# Changing a minibinder against a Methylopila RelE/StbE toxin

The target was a RelE/StbE family addiction module toxin from Methylopila: MIVRYTARARDHLRAIGDHIGQDDPIAAGRVLDRIGQAVSRLEAFPLSGRRGRRRGSYELLVPRLPYIVVYRMREDYVDILGVFHAARHPSTRTKP

The starting design was a 64-residue minibinder: QLTWADLSDKQTEVFYQAMAVYNKNGGKLSKEEIRKTIESIAKKYGLSKKETEEVFEVFINYIQ

In silico complex, binder last:
Amino acid sequence: MIVRYTARARDHLRAIGDHIGQDDPIAAGRVLDRIGQAVSRLEAFPLSGRRGRRRGSYELLVPRLPYIVVYRMREDYVDILGVFHAARHPSTRTKP
Amino acid sequence: QLTWADLSDKQTEVFYQAMAVYNKNGGKLSKEEIRKTIESIAKKYGLSKKETEEVFEVFINYIQ
Repeated sequence: MIVRYTARARDHLRAIGDHIGQDDPIAAGRVLDRIGQAVSRLEAFPLSGRRGRRRGSYELLVPRLPYIVVYRMREDYVDILGVFHAARHPSTRTKP
Repeated sequence: QLTWADLSDKQTEVFYQAMAVYNKNGGKLSKEEIRKTIESIAKKYGLSKKETEEVFEVFINYIQ
């Protein structure tokens, strides 16, 4: 599968990197790299995410970070729709 | 308590592979079938019983 980032997903990543990078540029780089590594998995393993609320959407948990990647599967493509902090995304909040 | 962010790299790999099995079955695996799937995959990664149960717990909570 070919992974494509939407403009919104790229903006989300930029905002994440800017927010963390104000205090810790090295941590910002590590966070963005880990998100990128998780997304790259979808090239070979597009079913690794939980089914999302909308038809055809999925949610990939980013290892050891409180982020999720929302994506959509198409015939030849995986479209990355956004990257969200888990505490702020209702469908990924875990109840105690 | 326990979330996916608390899982090790090995536990995360087991979680992802179990999720792929779950999705291939249309999300129609029973709780017991999910447990068996996770246990089978976890064995290949050498996870302890505790580590395997942690993956199962996070998985069940996530698919709700």

The site centred on a target strand carrying E59, L60 and L61, with the loops L47–R51 and V62–P66 alongside and R41 on a nearby helix. It offered hydrophobic side chains and accessible backbone, bordered by arginines. The binder laid its first helix across this surface, while its W4 reached in from an N-terminal loop and its Y62 from the third helix.

All the structures and binding outcomes here were predicted, and none was measured.

## Step 1: Y62R

With Y62R, predicted affinity was higher than for the starting design. The tyrosine had rested against target R50 and L61 and hydrogen-bonded to the backbone of target E59. Arginine kept the packing, as well as a hydrogen bond from its own backbone to R50, and formed a salt bridge with E59. That pairing may have outweighed the cost of placing a positive charge near R50. This design became the current lead.

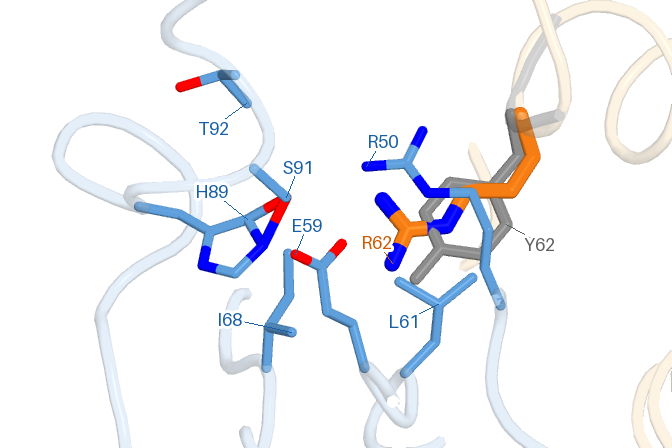
Y62R, with the old side chain in gray, the new one in orange, and target residues including R50, E59 and L61 in blue. Here and below, any dashes link polar atoms that lie close in one sampled model; the discussion ignores those that don't recur across predictions.

## Step 2: Y16L

Y16L made the modelled interaction much weaker. From the first helix, the tyrosine had contacted target R41, S48, L60 and P63 and hydrogen-bonded to the backbone of L61. The leucine variant could not be placed reliably, probably because a shorter side chain with neither ring nor hydroxyl cannot do both jobs.

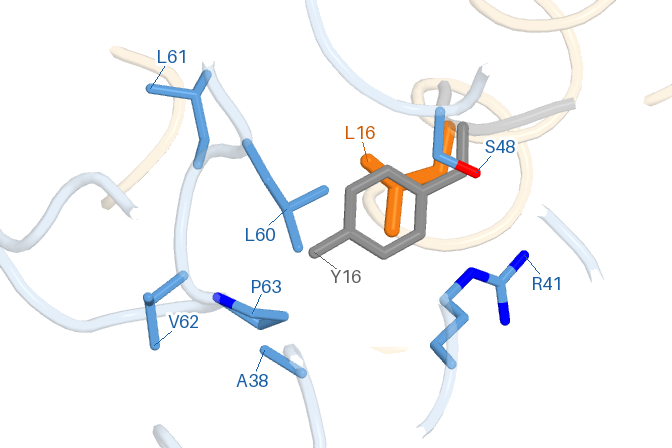
Y16L among target R41, S48, L60, L61 and P63.

## Step 3: A5T+E13D+Y16M

The A5T+E13D+Y16M variant was expected to be a far weaker binder than the current lead, and it had no dependable bound structure. Binder A5 had touched target R64, and binder E13 had paired with target R41. Aspartate shortens the reach of that charge, while methionine lacks the tyrosine's ring and hydroxyl. Either could have hurt, but their effects were not separated.

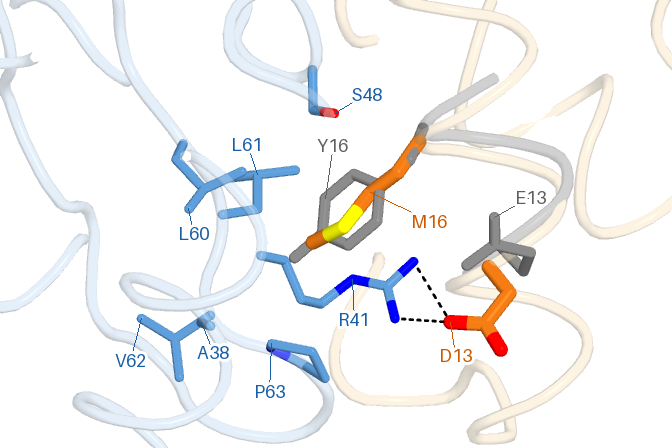
Y16M and E13D, with target residues including R41, L60 and P63.

## Step 4: A20S

A20S left predicted affinity essentially unchanged. Alanine and serine both sat against target L47, suggesting that this spot on the first helix had room for a hydroxyl but gained little from it here. The current lead kept alanine.

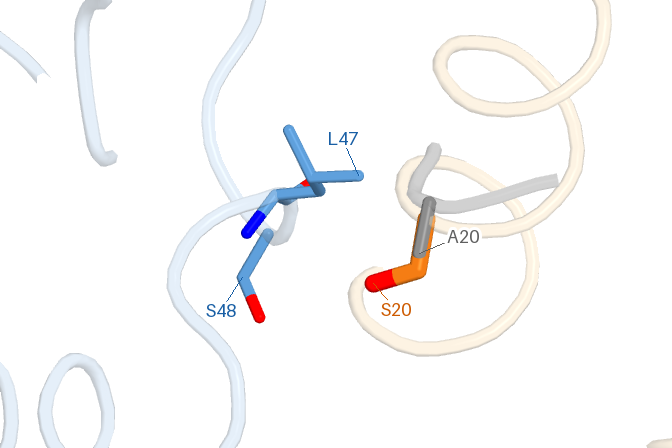
A20S beside target L47 and S48.

## Step 5: W4I

Predicted affinity was lower with W4I. The tryptophan had spanned target L61, P66 and A86 and hydrogen-bonded to the backbone of V62 and L65. Isoleucine retained only the L61 contact. Hydrophobicity alone seemed a poor substitute for the broad indole and its NH donor.

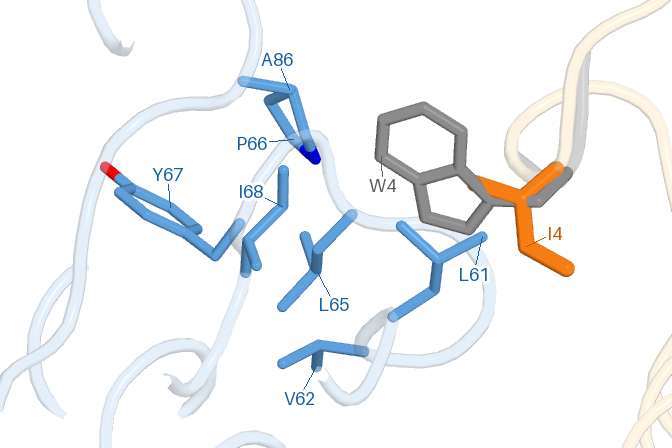
W4I with target residues including L61, V62, L65, P66 and A86.

## Step 6: E13V

E13V weakened the modelled interaction sharply. Valine removed the charge that had paired with target R41, and no convincing complex emerged. Losing the salt bridge is the simplest explanation, although a β-branched residue may also have strained the binder's helix.

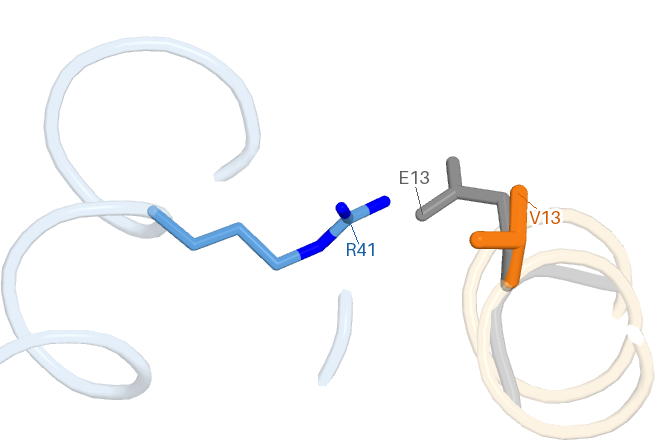
E13V near target R41, with the variant overlaid on the earlier design's pose.

## Step 7: L7Y+G26D+Q64E

Together, L7Y+G26D+Q64E lowered predicted affinity. The original loop residues had only grazed target R64, R51 and R50, respectively. The backbone of binder Y7 now hydrogen-bonded to target R64, and binder W4 gained contact with target P63, but neither new carboxylate found a lasting partner. These contacts do not readily explain the decline.

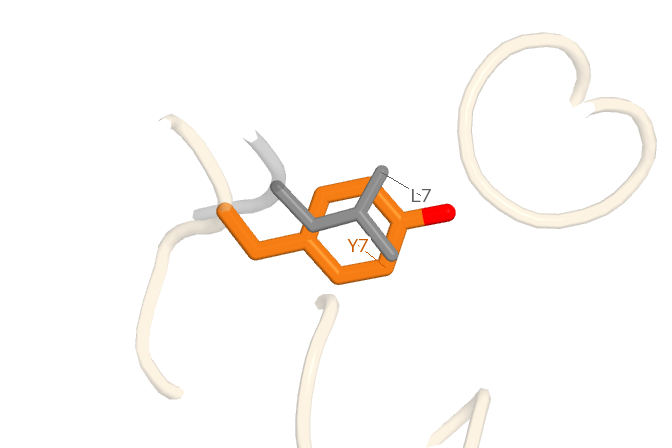
L7Y, with no target residue close enough to be drawn.

## Step 8: D9S+Y16M+R62M

A much weaker binder was expected from D9S+Y16M+R62M. The changes removed the charges that binder D9 and R62 had presented to target R64 and E59, along with the ring and hydroxyl of binder Y16. The variant's position on the target was uncertain, and no single loss could be blamed.

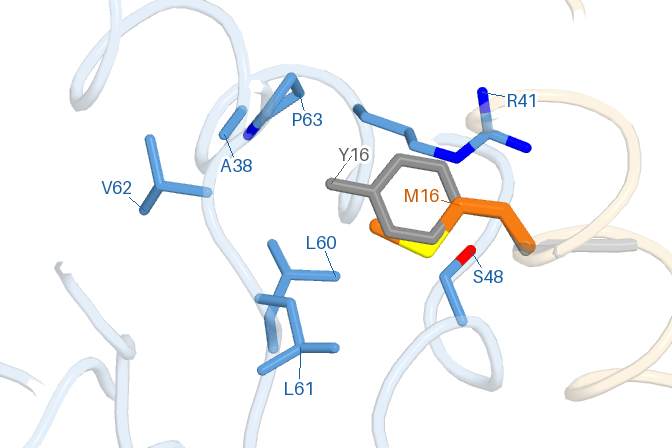
Y16M superimposed on the earlier pose, near target R41, S48, L60 and P63.

## Step 9: M19W

With M19W, predicted affinity fell steeply. The methionine had extended from the first helix along target S48, G49 and R50, whereas the tryptophan variant had no well-defined placement. A flexible chain can follow such a loop closely, and the rigid indole was probably too bulky to do so.

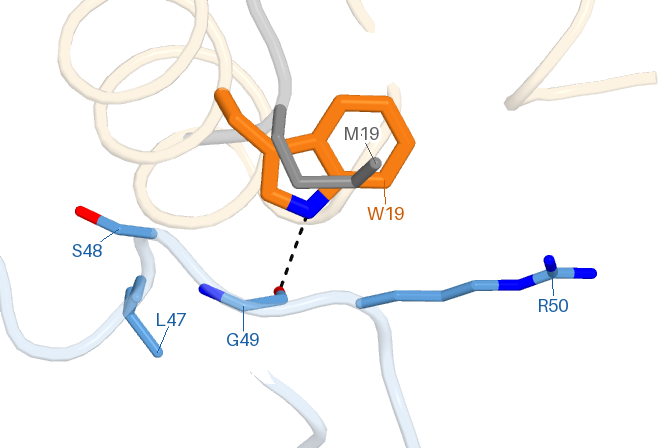
M19W against target L47, S48, G49 and R50.

## Step 10: D9H

The modelled interaction got weaker with D9H. The aspartate, early in the first helix, had formed a salt bridge with target R64, but histidine made no persistent contact. Binder W4 also lost its hydrogen bond to target L65 and its contact with A86, while gaining packing against V62. The salt bridge may therefore have helped seat the neighbouring binder loop.

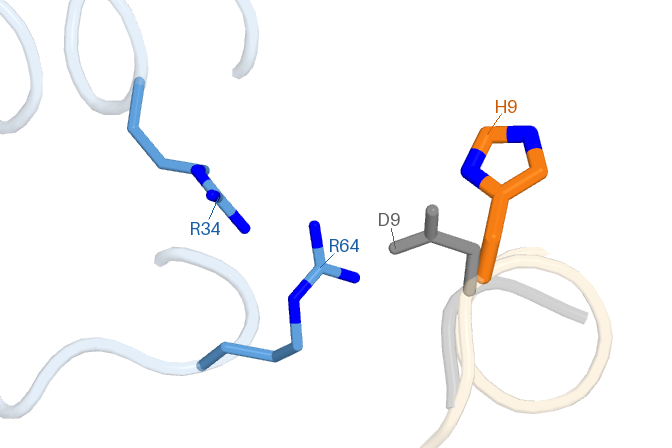
D9H with target R34 and R64.

## Step 11: R62M

On its own, R62M gave a far lower predicted affinity, and no reliable binding mode was found. Methionine is long and flexible, but it offers neither arginine's salt bridge to target E59 nor the starting tyrosine's ring. The position appeared to need either a polar attachment or a broader packing surface.

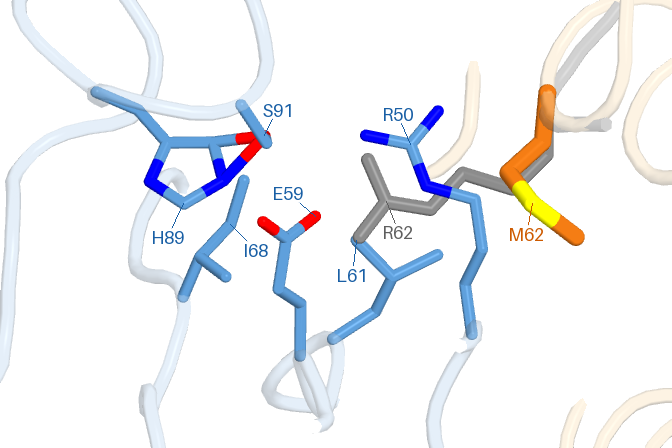
R62M laid over the earlier pose, beside target R50, E59 and L61.

## Step 12: N23S+G26A+R62E

N23S+G26A+R62E greatly weakened the modelled interaction, leaving the complex unresolved. Binder N23 had hydrogen-bonded to the backbone of target L47 and G49, which serine may be too short to bridge, while binder G26 had only brushed target R51. Glutamate at binder position 62 would also face the like charge of target E59. Both the shortening and the repulsion are plausible causes, though neither was tested alone.

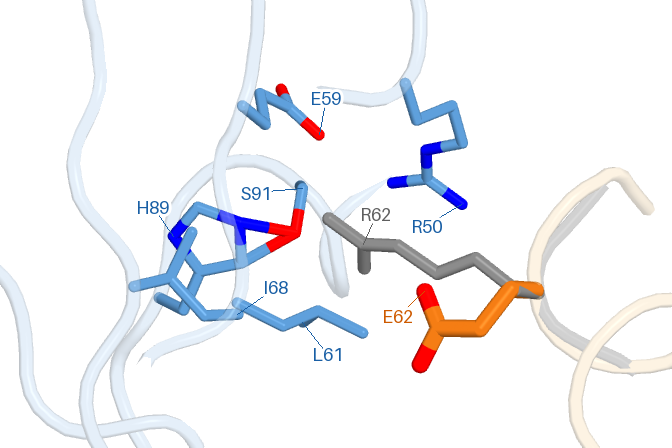
R62E overlaid on the earlier pose, with target R50, E59 and L61 nearby.

## Step 13: L7R+T12N+Y16N

Predicted affinity was much lower for L7R+T12N+Y16N, which could not be positioned with confidence. Binder L7 had been peripheral, but T12 and Y16 had both leaned on target P63. Given the result for Y16L, losing the tyrosine was the likeliest cause, although the other changes may have contributed.

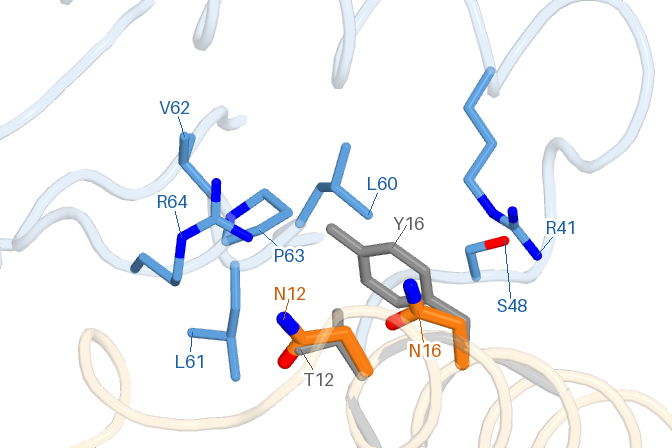
Y16N and T12N placed on the earlier pose, near target R41, L61, P63 and R64.

## Step 14: E13Y+A20V+Q64N

E13Y+A20V+Q64N was expected to bind far more weakly and gave no trustworthy complex. Like E13V, it removed the acidic partner of target R41. It also put a branched side chain next to target L47, where crowding was possible. Binder Q64 had scarcely reached target R50, so that change seemed the least likely to matter.

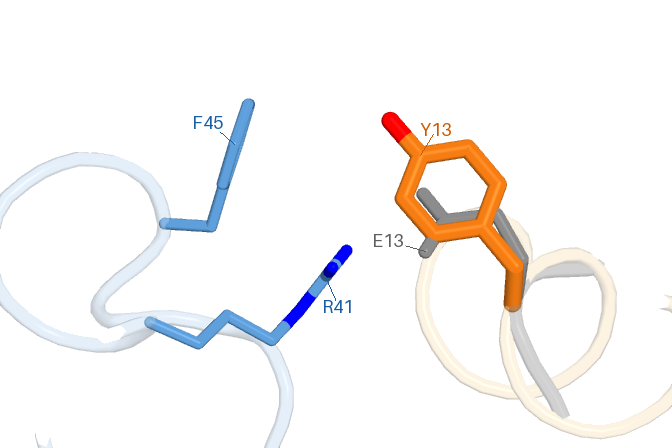
E13Y superimposed on the earlier pose, beside target R41 and F45.

## Step 15: A20Q

The modelled interaction became much weaker with A20Q. Glutamine still touched target L47 and even reached F45. Elsewhere, however, binder A5 lost contact with target R64, and the backbone of binder N23 lost its hydrogen bond to target R51. The longer side chain may have shifted the binder enough to cost more than it added locally.

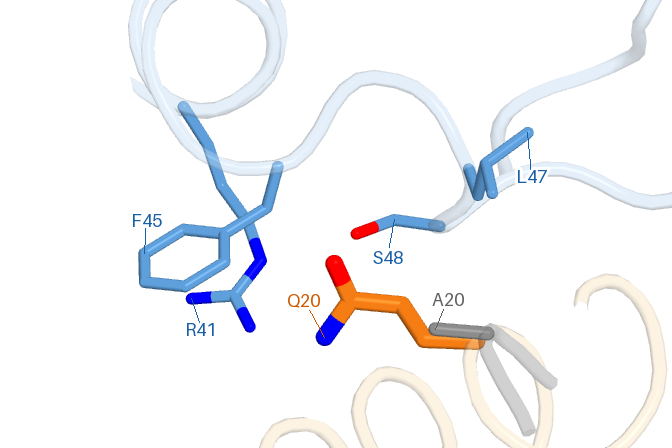
A20Q among target R41, F45, L47 and S48.

## Step 16: W4F+L7A+A20T

For W4F+L7A+A20T, predicted affinity dropped a long way, and the bound arrangement was unclear. Phenylalanine lacks the indole NH that can bond to the target backbone around V62 and L65. Threonine added branching beside target L47, and alanine trimmed a residue that had hardly met target R64. Earlier single changes made binder positions 4 and 20 the main suspects. The current lead still carried Y62R alone.

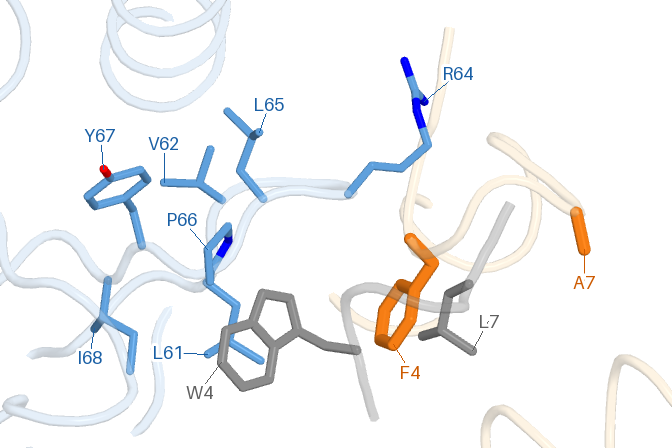
W4F and L7A laid over the earlier pose, with target residues including L61, R64, L65 and P66.

## Step 17: A20S+G27N+R62W

The A20S+G27N+R62W variant was expected to be a stronger binder, and it became the current lead. Binder S20 stayed against target L47 and now hydrogen-bonded to its backbone. In the following binder loop, N27 rested on target R51, where glycine had made no stable contact. Binder W62 gave up the salt bridge but spread over target R50, E59, L61 and I68, keeping the backbone hydrogen bond to R50.

Wider packing and relief of the repulsion with target R50 may have helped, even though binder N23 lost its hydrogen bond to target R51. A20S alone had been neutral, but the gain could be assigned only to the combination.

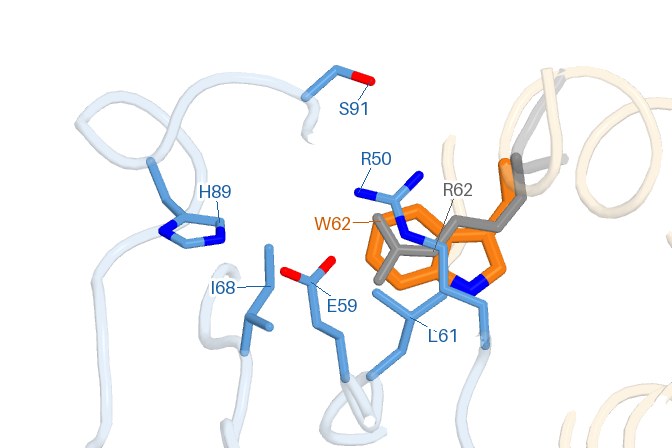
R62W with target residues including R50, E59, L61 and I68.

## Step 18: M19F+N27G+W62Y

Against the new lead, M19F+N27G+W62Y had a far lower predicted affinity and no credible placement. It restored the starting residues at binder positions 27 and 62, removing side chains that had reached target R51 and I68. It also put a ring where binder M19 had followed the target's S48–R50 stretch. The parallel with M19W suggested a poor fit for aromatics there, though the reversions could have shared the blame.

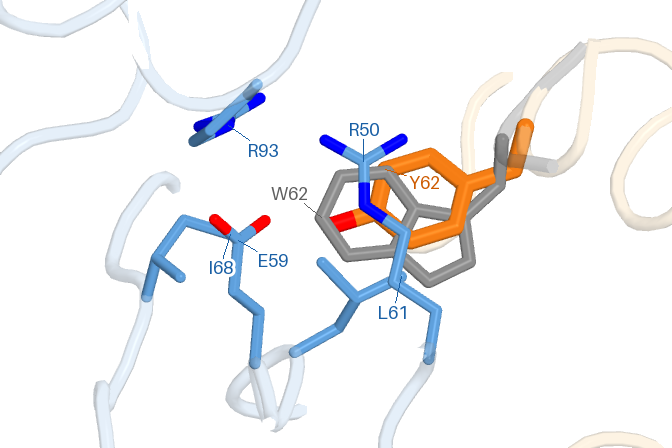
W62Y near target R50, E59, L61 and I68.

## Step 19: F15M

F15M strengthened the modelled interaction and was carried forward. Both side chains reached from the first helix to target L61, and with methionine present, binder W4 gained contact with target I68. A more flexible neighbour may have let the tryptophan settle better, although the contacts only hint at this.

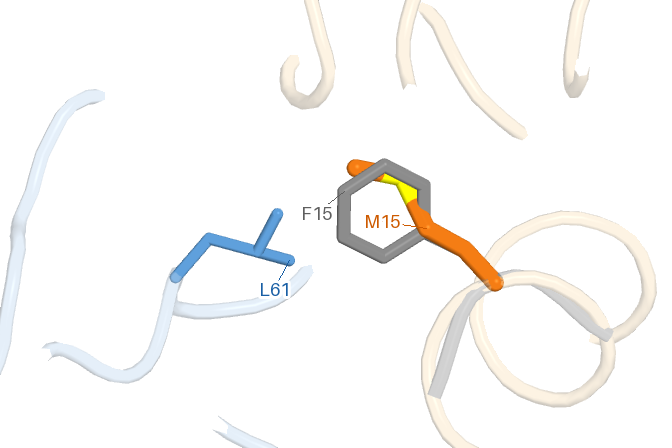
F15M beside target L61.

## The design carrying F15M+A20S+G27N+Y62W

The best design overall came from step 19: QLTWADLSDKQTEVMYQAMSVYNKNGNKLSKEEIRKTIESIAKKYGLSKKETEEVFEVFINWIQ

Its predicted affinity was far higher than that of the starting design, and its interface was modelled with confidence. Binder D9 now paired with target R34, having earlier engaged R64.

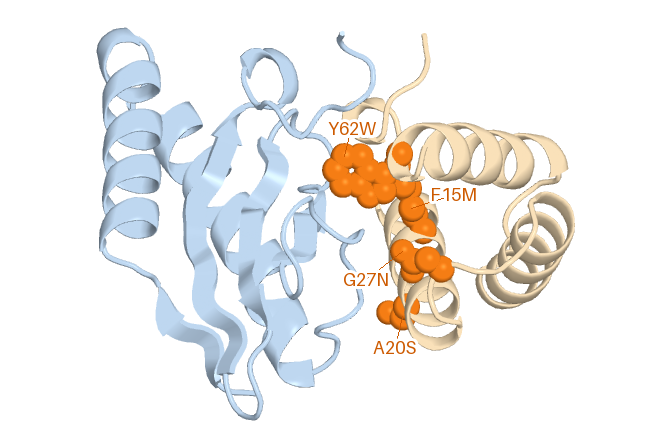
The whole final complex, with the target in pale blue, the binder in pale orange, and side chains that differ from the start as orange spheres.

## What this target wants from a binder

The predictions favored side chains that combined packing with hydrogen bonds to the target's backbone. Binder Y16 did this around target L60–P63, and every variant lacking it fared much worse. Binder W4 played a similar part at the target's V62–P66 loop, as did binder N23 at target L47 and G49, though N23 was never changed alone.

Acidic residues were favored where they formed salt bridges, above all binder E13 with target R41, and also binder D9. Adding acids at the loosely engaged binder positions 26 and 64 brought no benefit in the combination tried.

Along the binder's first helix, the models preferred flexible methionines at 15 and 19 and a small alanine or serine at 20. At binder position 62 they favored arginine pairing with target E59 or, alongside binder S20 and N27, tryptophan covering the surrounding patch. They argued against bulky rings at 19, larger side chains at 20, methionine and probably glutamate at 62, and giving up the binder's W4, D9, E13 or Y16.